The target is an MmcQ/YjbR family DNA-binding protein from Paracoccaceae, and the binder is a nanobody.

Target, numbered from the first residue shown: MQTTLSDMFARLIDTHCATLPGAVAEQPFGPDTQVWKIGGRMFAAHTRGANGVSVKCADGATAQRLIQTRKAISAPYLKRGGWVMFLWENTRPEELRWRLTDSYMIVRSGLPCERQAELPPPPPIRGRAAGA

Starting nanobody, numbered sequentially in the same way rather than by an antibody scheme: QVQLVESGGGLVQAEGSLRLSCLVSGDALWHFPVGWYRQAPGKQREFVARIQSSGRTEYADSVRGRFTISKDNSKKTLYLQMGSLQPEDTAVYYCRLALIISYWGQGTQVTVSS

Structure prediction before any mutation:
């Protein structure tokens, strides 16, 4: 029996996020939605059976640009704070990994400096795909 | 904002049929799983059926073969076609949308008389 496309991408997202230093997975909203956090703040979320993953952008202008160029859609319940949802059908696996890392770095860099210092060192920013 | 509105409940004789509808706000049916749950008096809310953004369906064993979940994205509507209804199907039926958090409708009562 074929594993759903959603299950394949959920595994890709979780595998990648688990490599990000200090990232932890939680299910604060129930068993269907995996939330990835750094320093207690969410940087990615995906729901089993949905067709995308929600991530944080640097700002609202960046999020708007991604939506306008159809690289992402608006995150329906995360309209504030520069959140977008990247769809499986529109995003290559390599770009998803980059977007997850980018969101992690954005959220991590927004933590108080003292809290950032308590986390493991961030990953190197090498080979990163161009953002929106 | 997310809104879910169920309709189509009512009183029906055993072995009868009924079709429930749930109007789902926005584009959520395109991107997120939606489903039906039910709660009989004095019991916990239980899963009935779910349809994923892809259209793949899942059913509880108690309703497999009797109920059919479907959706029409252009009409923003989720459906539950219930056939071969039995008194044990009597419950309040709820539409559920699984975003980051779950959104639930107000429920629609289904009563199956013998």
């Amino acid at each position: 029996m074929q594993t759903t496309l959603s299950d394949m991408f959920a595994r890709l997202i979780d595998t990648h996020c688990a490599t990000l230093p200090g990232a932890v997975a939680e299910q604060p909203f129930g068993p269907d939605t995996q939330v990835w956090k750094i320093g207690g703040r969410m940087f990615a979320a995906h729901t089993r059976g949905a067709n995308g993953v929600s991530v944080k952008c640097a700002d609202g202008a960046t999020a708007q640009r991604l939506i306008q160029t159809r690289k992402a859609i608006s995150a329906p319940y995360l309209k504030r704070g520069g959140w977008v949802m990247f769809l499986w059908e529109n995003t290559r696996p390599e770009e998803l990994r980059w977007r997850l890392t980018d969101s992690y770095m954005i959220v991590r860099s927004g933590l108080p400096c003292e809290r950032q210092a308590e986390l493991p060192p961030p990953p190197p920013i090498r080979g990163r795909a161009a953002g929106a | 904002q997310v809104q879910l509105v169920e309709s189509g409940g009512g009183l029906v004789q055993a072995e009868g049929s009924l079709r429930l509808s749930c109007l789902v706000s926005g584009d959520a049916l395109w991107h997120f799983p939606v489903g039906w749950y039910r709660q009989a008096p004095g019991k916990q809310r239980e899963f009935v059926a779910r349809i994923q953004s892809s259209g793949r369906t899942e059913y509880a064993d108690s309703v497999r073969g009797r109920f059919t979940i479907s959706k029409d994205n252009s009409k923003k509507t989720l459906y539950l076609q219930m056939g071969s209804l039995q008194p044990e199907d009597t419950a309040v039926y709820y539409c559920r949308l699984a975003l980051i958090i779950s959104y639930w409708g107000q429920g629609t009562q289904v009563t199956v008389s013998s």

Every structure, contact and change in binding described here is a computational model's prediction; none of it was observed in an experiment.

## Variant 1: R96T/Y103F

Predicted affinity of the binder for the target following R96T/Y103F, with the starting design as the parent, decreased. Both positions are in CDR3. In the parent, Arg96 formed a salt bridge with the target's Asp32, while Tyr103 only grazed the target's Tyr77. The variant gave no reliable model of the complex, so its new contacts are unknown. A likely reason is that Thr carries no charge to pair with Asp32, although the two replacements were not separated. The parent was kept.

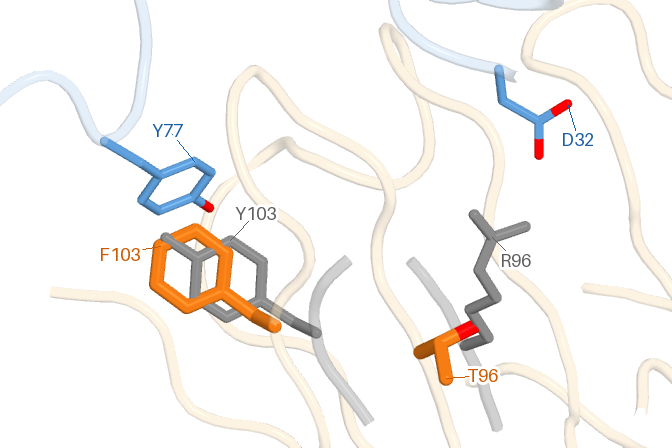
Close-up of R96T and Y103F near the target's Asp32 and Tyr77, with the old side chains in gray, the new ones in orange and the target's residues in blue. Here and below, any dashes link polar atoms that lie close in one sampled model; the text goes by what most predictions agree on, which may be fewer bonds.

## Variant 2: H31L/S53A

The predicted binding call for H31L/S53A against the target was a loss. His31, in CDR1, had paired backbone to backbone with the target's Asn51, made a further hydrogen bond to that residue, and packed against Ile73 and Leu87. Ser53, in CDR2, had paired through its backbone with the target's Gly49, and its side chain had hydrogen-bonded to the backbone of Gly49 and Asn51. The variant's binding pose could not be modelled with confidence. Leu and Ala side chains cannot hydrogen-bond, which may explain the loss, but the share of each is unknown. The parent stayed in place.

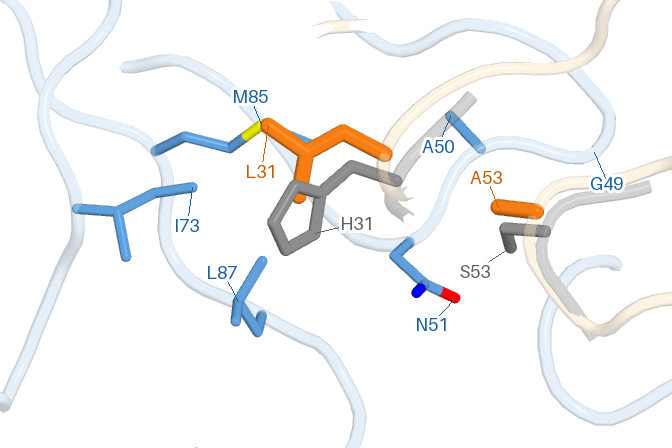
Close-up of H31L and S53A with the target's Gly49, Ala50, Asn51, Ile73, Met85 and Leu87.

## Variant 3: I101F/Y103E

Put simply, I101F/Y103E was predicted to make this binder stick to the target far less tightly. Both replacements were in CDR3. Ile101 had packed against the target's Phe29, and Tyr103 had made only marginal contact with Tyr77. No trustworthy placement of the variant emerged. Phe is hydrophobic like Ile, and Tyr103 had little contact to lose, so the parent's contacts do not explain a drop this large. The parent was unchanged.

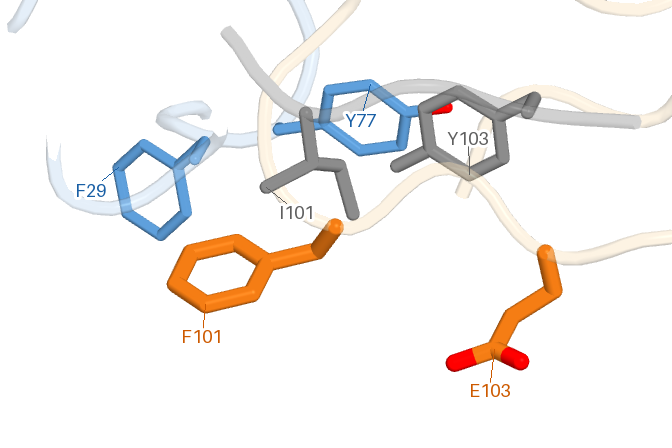
Close-up of I101F and Y103E with the target's Phe29 and Tyr77.

## Variant 4: P33L/I100V

In silico, the P33L/I100V variant's affinity declined sharply relative to the parent. Pro33, in CDR1, had packed against the target's Thr47, Gly49 and Ala50. Ile100, in CDR3, had packed against Phe29 and Ala45. The model could not settle on a pose for the variant. Val is only slightly smaller than Ile, whereas Leu has a quite different shape from the compact ring of Pro, so a poor fit at position 33 is one possible reason. The pair leaves that unproven. The parent was retained.

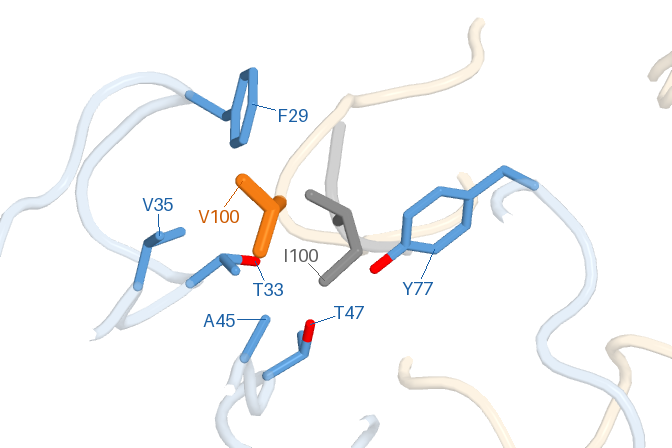
Close-up of I100V, with the variant laid onto the earlier design's pose, and the target's Phe29, Thr33, Val35, Ala45, Thr47 and Tyr77.

## Variant 5: L99M

Predicted affinity of the binder for the target following L99M, relative to the parent, increased. Leu99, in CDR3, had hydrogen-bonded through its backbone to the target's Thr33 and Thr47, while its side chain packed against Tyr77. Met99 kept both backbone hydrogen bonds, and its side chain packed against Pro76 instead. Met is longer and more flexible than Leu, which may have suited this hydrophobic patch better. With only one replacement, the predicted gain belongs to L99M, and this variant became the new parent.

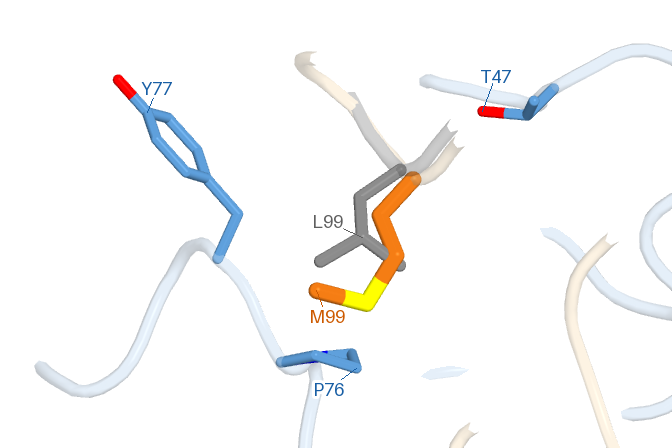
Close-up of L99M with the target's Thr47, Pro76 and Tyr77.

## Variant 6: H31L/Q52E

The predicted binding call for H31L/Q52E against the target was a loss. This time the complex could be modelled. Leu31 kept the backbone pairing with the target's Asn51 but lost the additional hydrogen bond, and its packing shrank from Asn51, Ile73 and Leu87 to Ile73 alone. In CDR2, Glu52 packed against Gly49 just as Gln52 had. The changed contacts therefore point to position 31, where Leu could not replace the polar side chain of His. The L99M parent was kept.

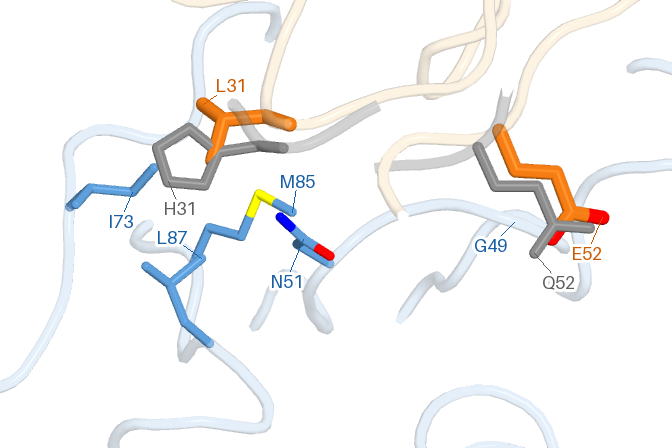
Close-up of H31L and Q52E with the target's Gly49, Asn51, Ile73, Met85 and Leu87.

## Variant 7: H31Y/P33Y

Put simply, H31Y/P33Y was predicted to make this binder stick to the target far less tightly. Both positions are in CDR1: His31 had bonded to the target's Asn51 and packed against Ile73 and Leu87, and Pro33 had packed against Thr47, Gly49 and Ala50. The variant's pose was too uncertain to read. Tyr is polar as well as aromatic, so lost polarity is not an obvious explanation; two bulkier side chains may simply have fitted poorly. The parent remained the same.

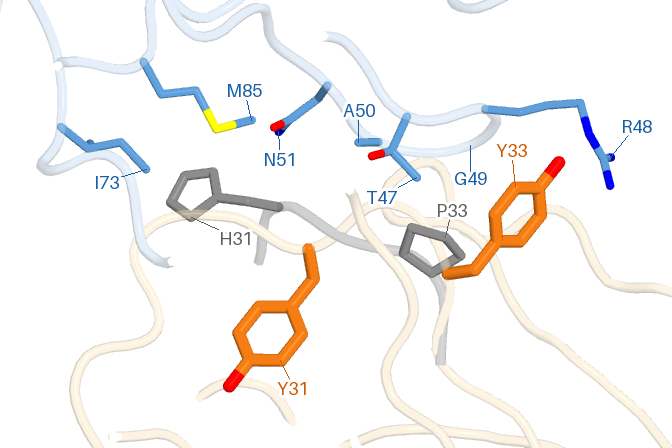
Close-up of H31Y and P33Y, with the variant laid onto the earlier design's pose, and the target's Thr47, Arg48, Gly49, Ala50, Asn51, Ile73 and Met85.

## Variant 8: I100L/I101E

In silico, the I100L/I101E variant's affinity improved over the parent. In this parent, Ile100 packed against the target's Phe29, Tyr77 and Leu78 and made a backbone hydrogen bond to Thr33. Leu100 kept only the packing on Phe29 and Tyr77. At the neighboring CDR3 position, Ile101 had packed against Phe29 and Tyr77, while Glu101 kept only Phe29. The listed contacts shrank, so they do not explain the predicted gain, and neither replacement can claim it alone. Both were carried forward in the new parent.

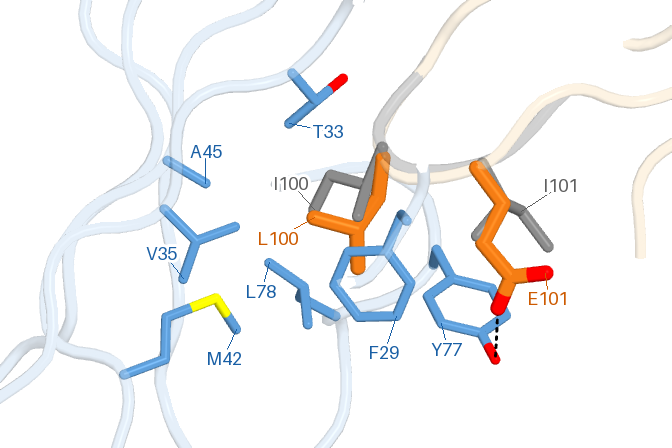
Close-up of I100L and I101E with the target's Phe29, Thr33, Val35, Met42, Ala45, Tyr77 and Leu78.

## Variant 9: P33A/L100F

Predicted affinity of the binder for the target following P33A/L100F, relative to the parent, decreased greatly. Pro33 had packed against the target's Thr47, Gly49 and Ala50, and Leu100 against Phe29 and Tyr77. Again, no dependable pose was found. Ala is smaller than Pro and Phe is bulkier than Leu, so either change could have disturbed the packing; the pair cannot say which mattered. The parent was kept.

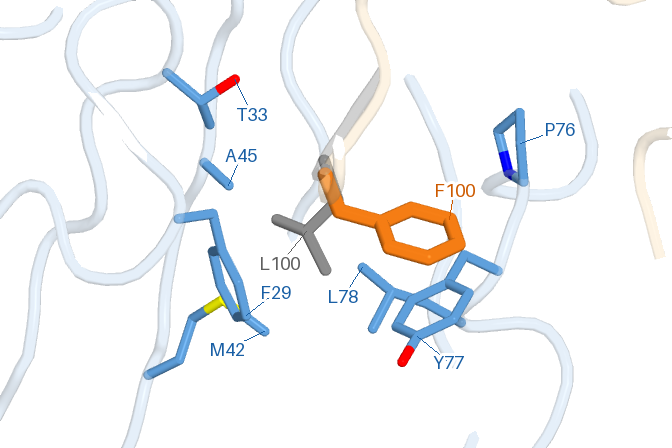
Close-up of L100F, with the variant laid onto the earlier design's pose, and the target's Phe29, Thr33, Met42, Ala45, Pro76, Tyr77 and Leu78.

## Variant 10: F32Y/R56V

The predicted binding call for F32Y/R56V against the target was essentially no change. In CDR1, Tyr32 still packed against the target's Ala50 and Met85 but lost Pro76. In CDR2, Arg56 had hydrogen-bonded to Gln2 and packed against Thr4, while Val56 held no steady contact. Elsewhere, the binder's Glu58 gained a salt bridge with the target's Arg48, Leu100 packed against Met42, and Arg50 came close to the like-charged Arg48. The new salt bridge may have helped offset the losses. The parent was not replaced.

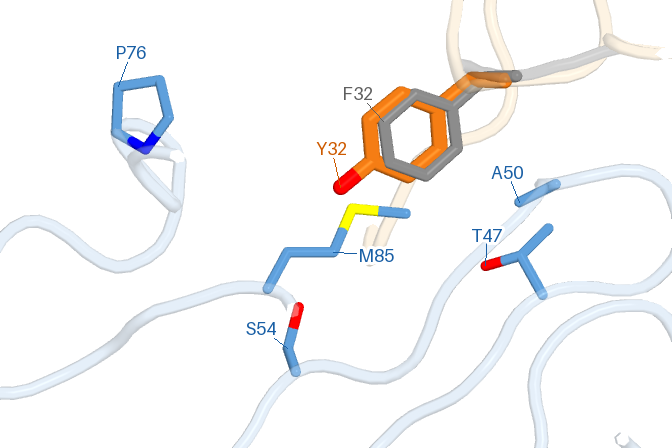
Close-up of F32Y with the target's Thr47, Ala50, Ser54, Pro76 and Met85.

## Variant 11: Q52E/A98P

Put simply, Q52E/A98P was predicted to make this binder stick to the target more tightly. In CDR2, Glu52 kept the packing of Gln52 on the target's Gly49. In CDR3, Ala98 had only skimmed Asp32 and Thr47, whereas Pro98 packed against Asp32. Phe32 also gained packing on Thr47, and Glu58 a salt bridge with Arg48, although Arg50 again lay near that like charge. The larger surface of Pro may have contributed, but the two replacements were not tested apart. This variant became the new parent.

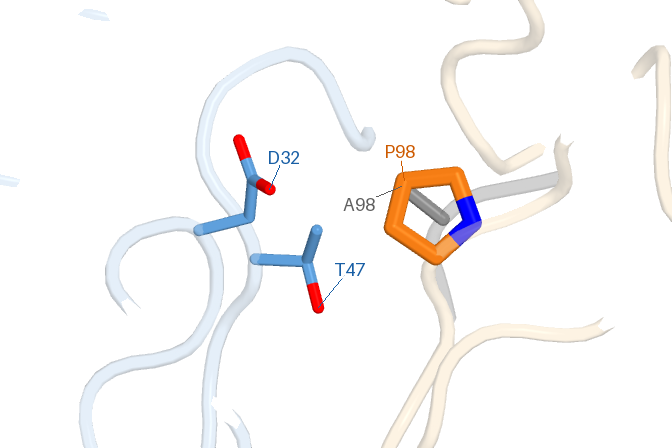
Close-up of A98P with the target's Asp32 and Thr47.

## Variant 12: H31L/P98T

In silico, the H31L/P98T variant's affinity declined relative to the parent. Leu31 kept its backbone pairing with the target's Asn51 but lost the other hydrogen bond and the packing on Asn51 and Leu87. Thr98 packed against Thr47 instead of Asp32. Leu100 gained a backbone hydrogen bond to Thr33 but lost Met42, and Phe32 lost Thr47. The missing polar contact at position 31 is a plausible cause, though P98T may have added to it. The parent stayed.

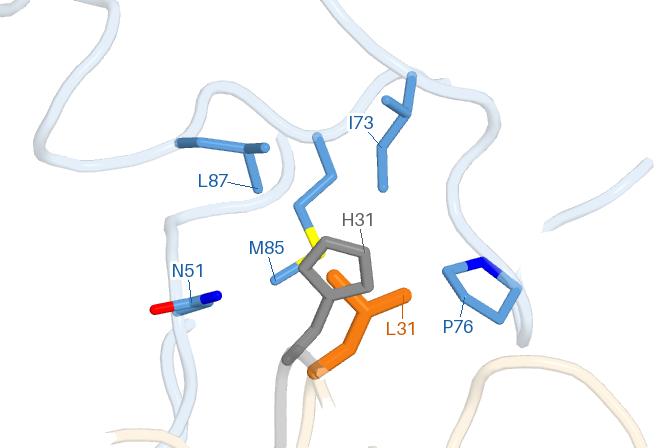
Close-up of H31L with the target's Asn51, Ile73, Pro76, Met85 and Leu87.

## Variant 13: H31L

Predicted affinity of the binder for the target following H31L, relative to the parent, decreased greatly. Here the replacement stood alone. The whole pose shifted, and Leu31 was left just brushing the target's Ile73, without its bonds to Asn51. Phe32 and Leu100 both lost packing on Tyr77, and Met99 lost its backbone hydrogen bond to Thr47. The likely reason is that Leu cannot supply the polar contact His made. The parent was kept.

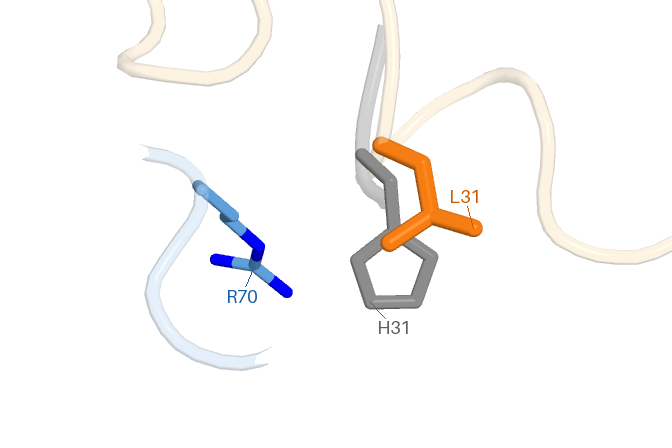
Close-up of H31L, with the old binder laid onto the new pose, and the target's Arg70.

## Variant 14: W30T

The predicted binding call for W30T against the target was essentially no change. Trp30, in CDR1, had hydrogen-bonded to the target's Asn51 through its backbone; Thr30 came only marginally near that residue. The large Trp side chain had no listed packing on the target, which may be why removing it mattered so little. The parent was kept.

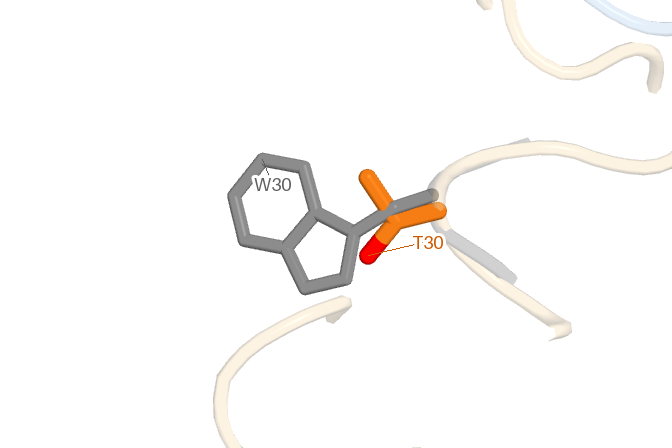
Close-up of W30T, with no target residue close enough to be drawn.

## Variant 15: F32N/L100S

Put simply, F32N/L100S was predicted to make this binder stick to the target far less tightly. Phe32 had packed against the target's Thr47, Ala50, Pro76, Tyr77 and Met85; Asn32 kept only Tyr77, with a hydrogen bond to it. Leu100 had packed against Phe29, Met42 and Tyr77, and Ser100 hardly met the first and last of these. Arg50 took over the salt bridge with Asp32 from Arg96, and Glu52 gained one with Arg48. These probably did not make up for two hydrophobic side chains replaced by small polar ones. The parent was kept.

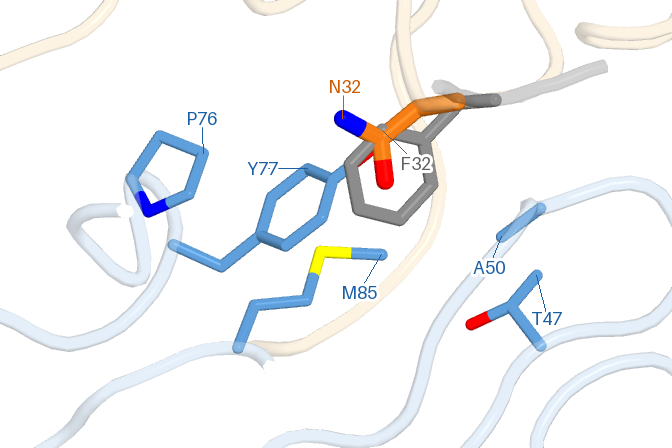
Close-up of F32N with the target's Thr47, Ala50, Pro76, Tyr77 and Met85.

## The final design

The best design was therefore the Q52E/A98P variant, which also carried L99M and I100L/I101E. Its predicted affinity was far better than that of the starting nanobody.

Final nanobody: QVQLVESGGGLVQAEGSLRLSCLVSGDALWHFPVGWYRQAPGKQREFVARIESSGRTEYADSVRGRFTISKDNSKKTLYLQMGSLQPEDTAVYYCRLPMLESYWGQGTQVTVSS

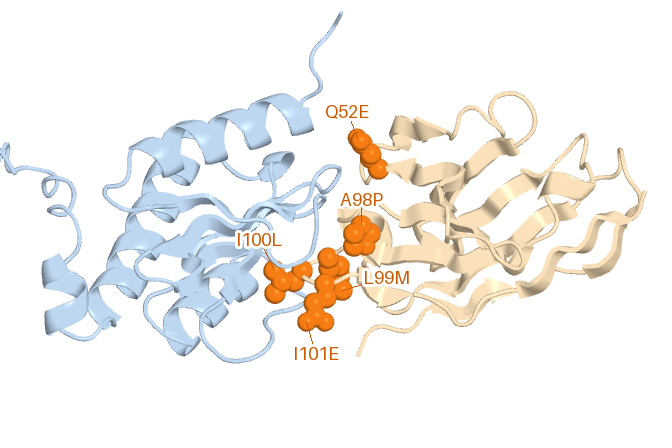
The whole final complex, with the target in pale blue, the binder in pale orange and the side chains that differ from the start as orange spheres.

## What this target wants from a binder

The predictions favor a hydrophobic center with polar contacts around it. Position 31 gives the clearest lesson: keep His, which bonds to the target's Asn51. Leu lost there every time, including alone, and Tyr lost alongside P33Y. Position 33 favors Pro, since Leu, Tyr and Ala all appeared in heavily losing pairs, though never alone.

Position 32 favors an aromatic side chain: Tyr was tolerated alongside R56V, while Asn fell with L100S. At position 99, Met was favored over Leu on its own evidence. Position 100 seems to suit Leu, facing Phe29 and Tyr77; Val, Phe and Ser all sat in losing pairs. Glu101 and Pro98 came with gains, but each had a partner.

For charge, the predictions favor keeping Arg96 opposite Asp32, and a negative residue such as Glu58 near Arg48, where more positive charge is best avoided. Ser53 is worth keeping for its bonds to Gly49, though it was tested only beside H31L. Position 30 looks free to vary, and position 56 may be too.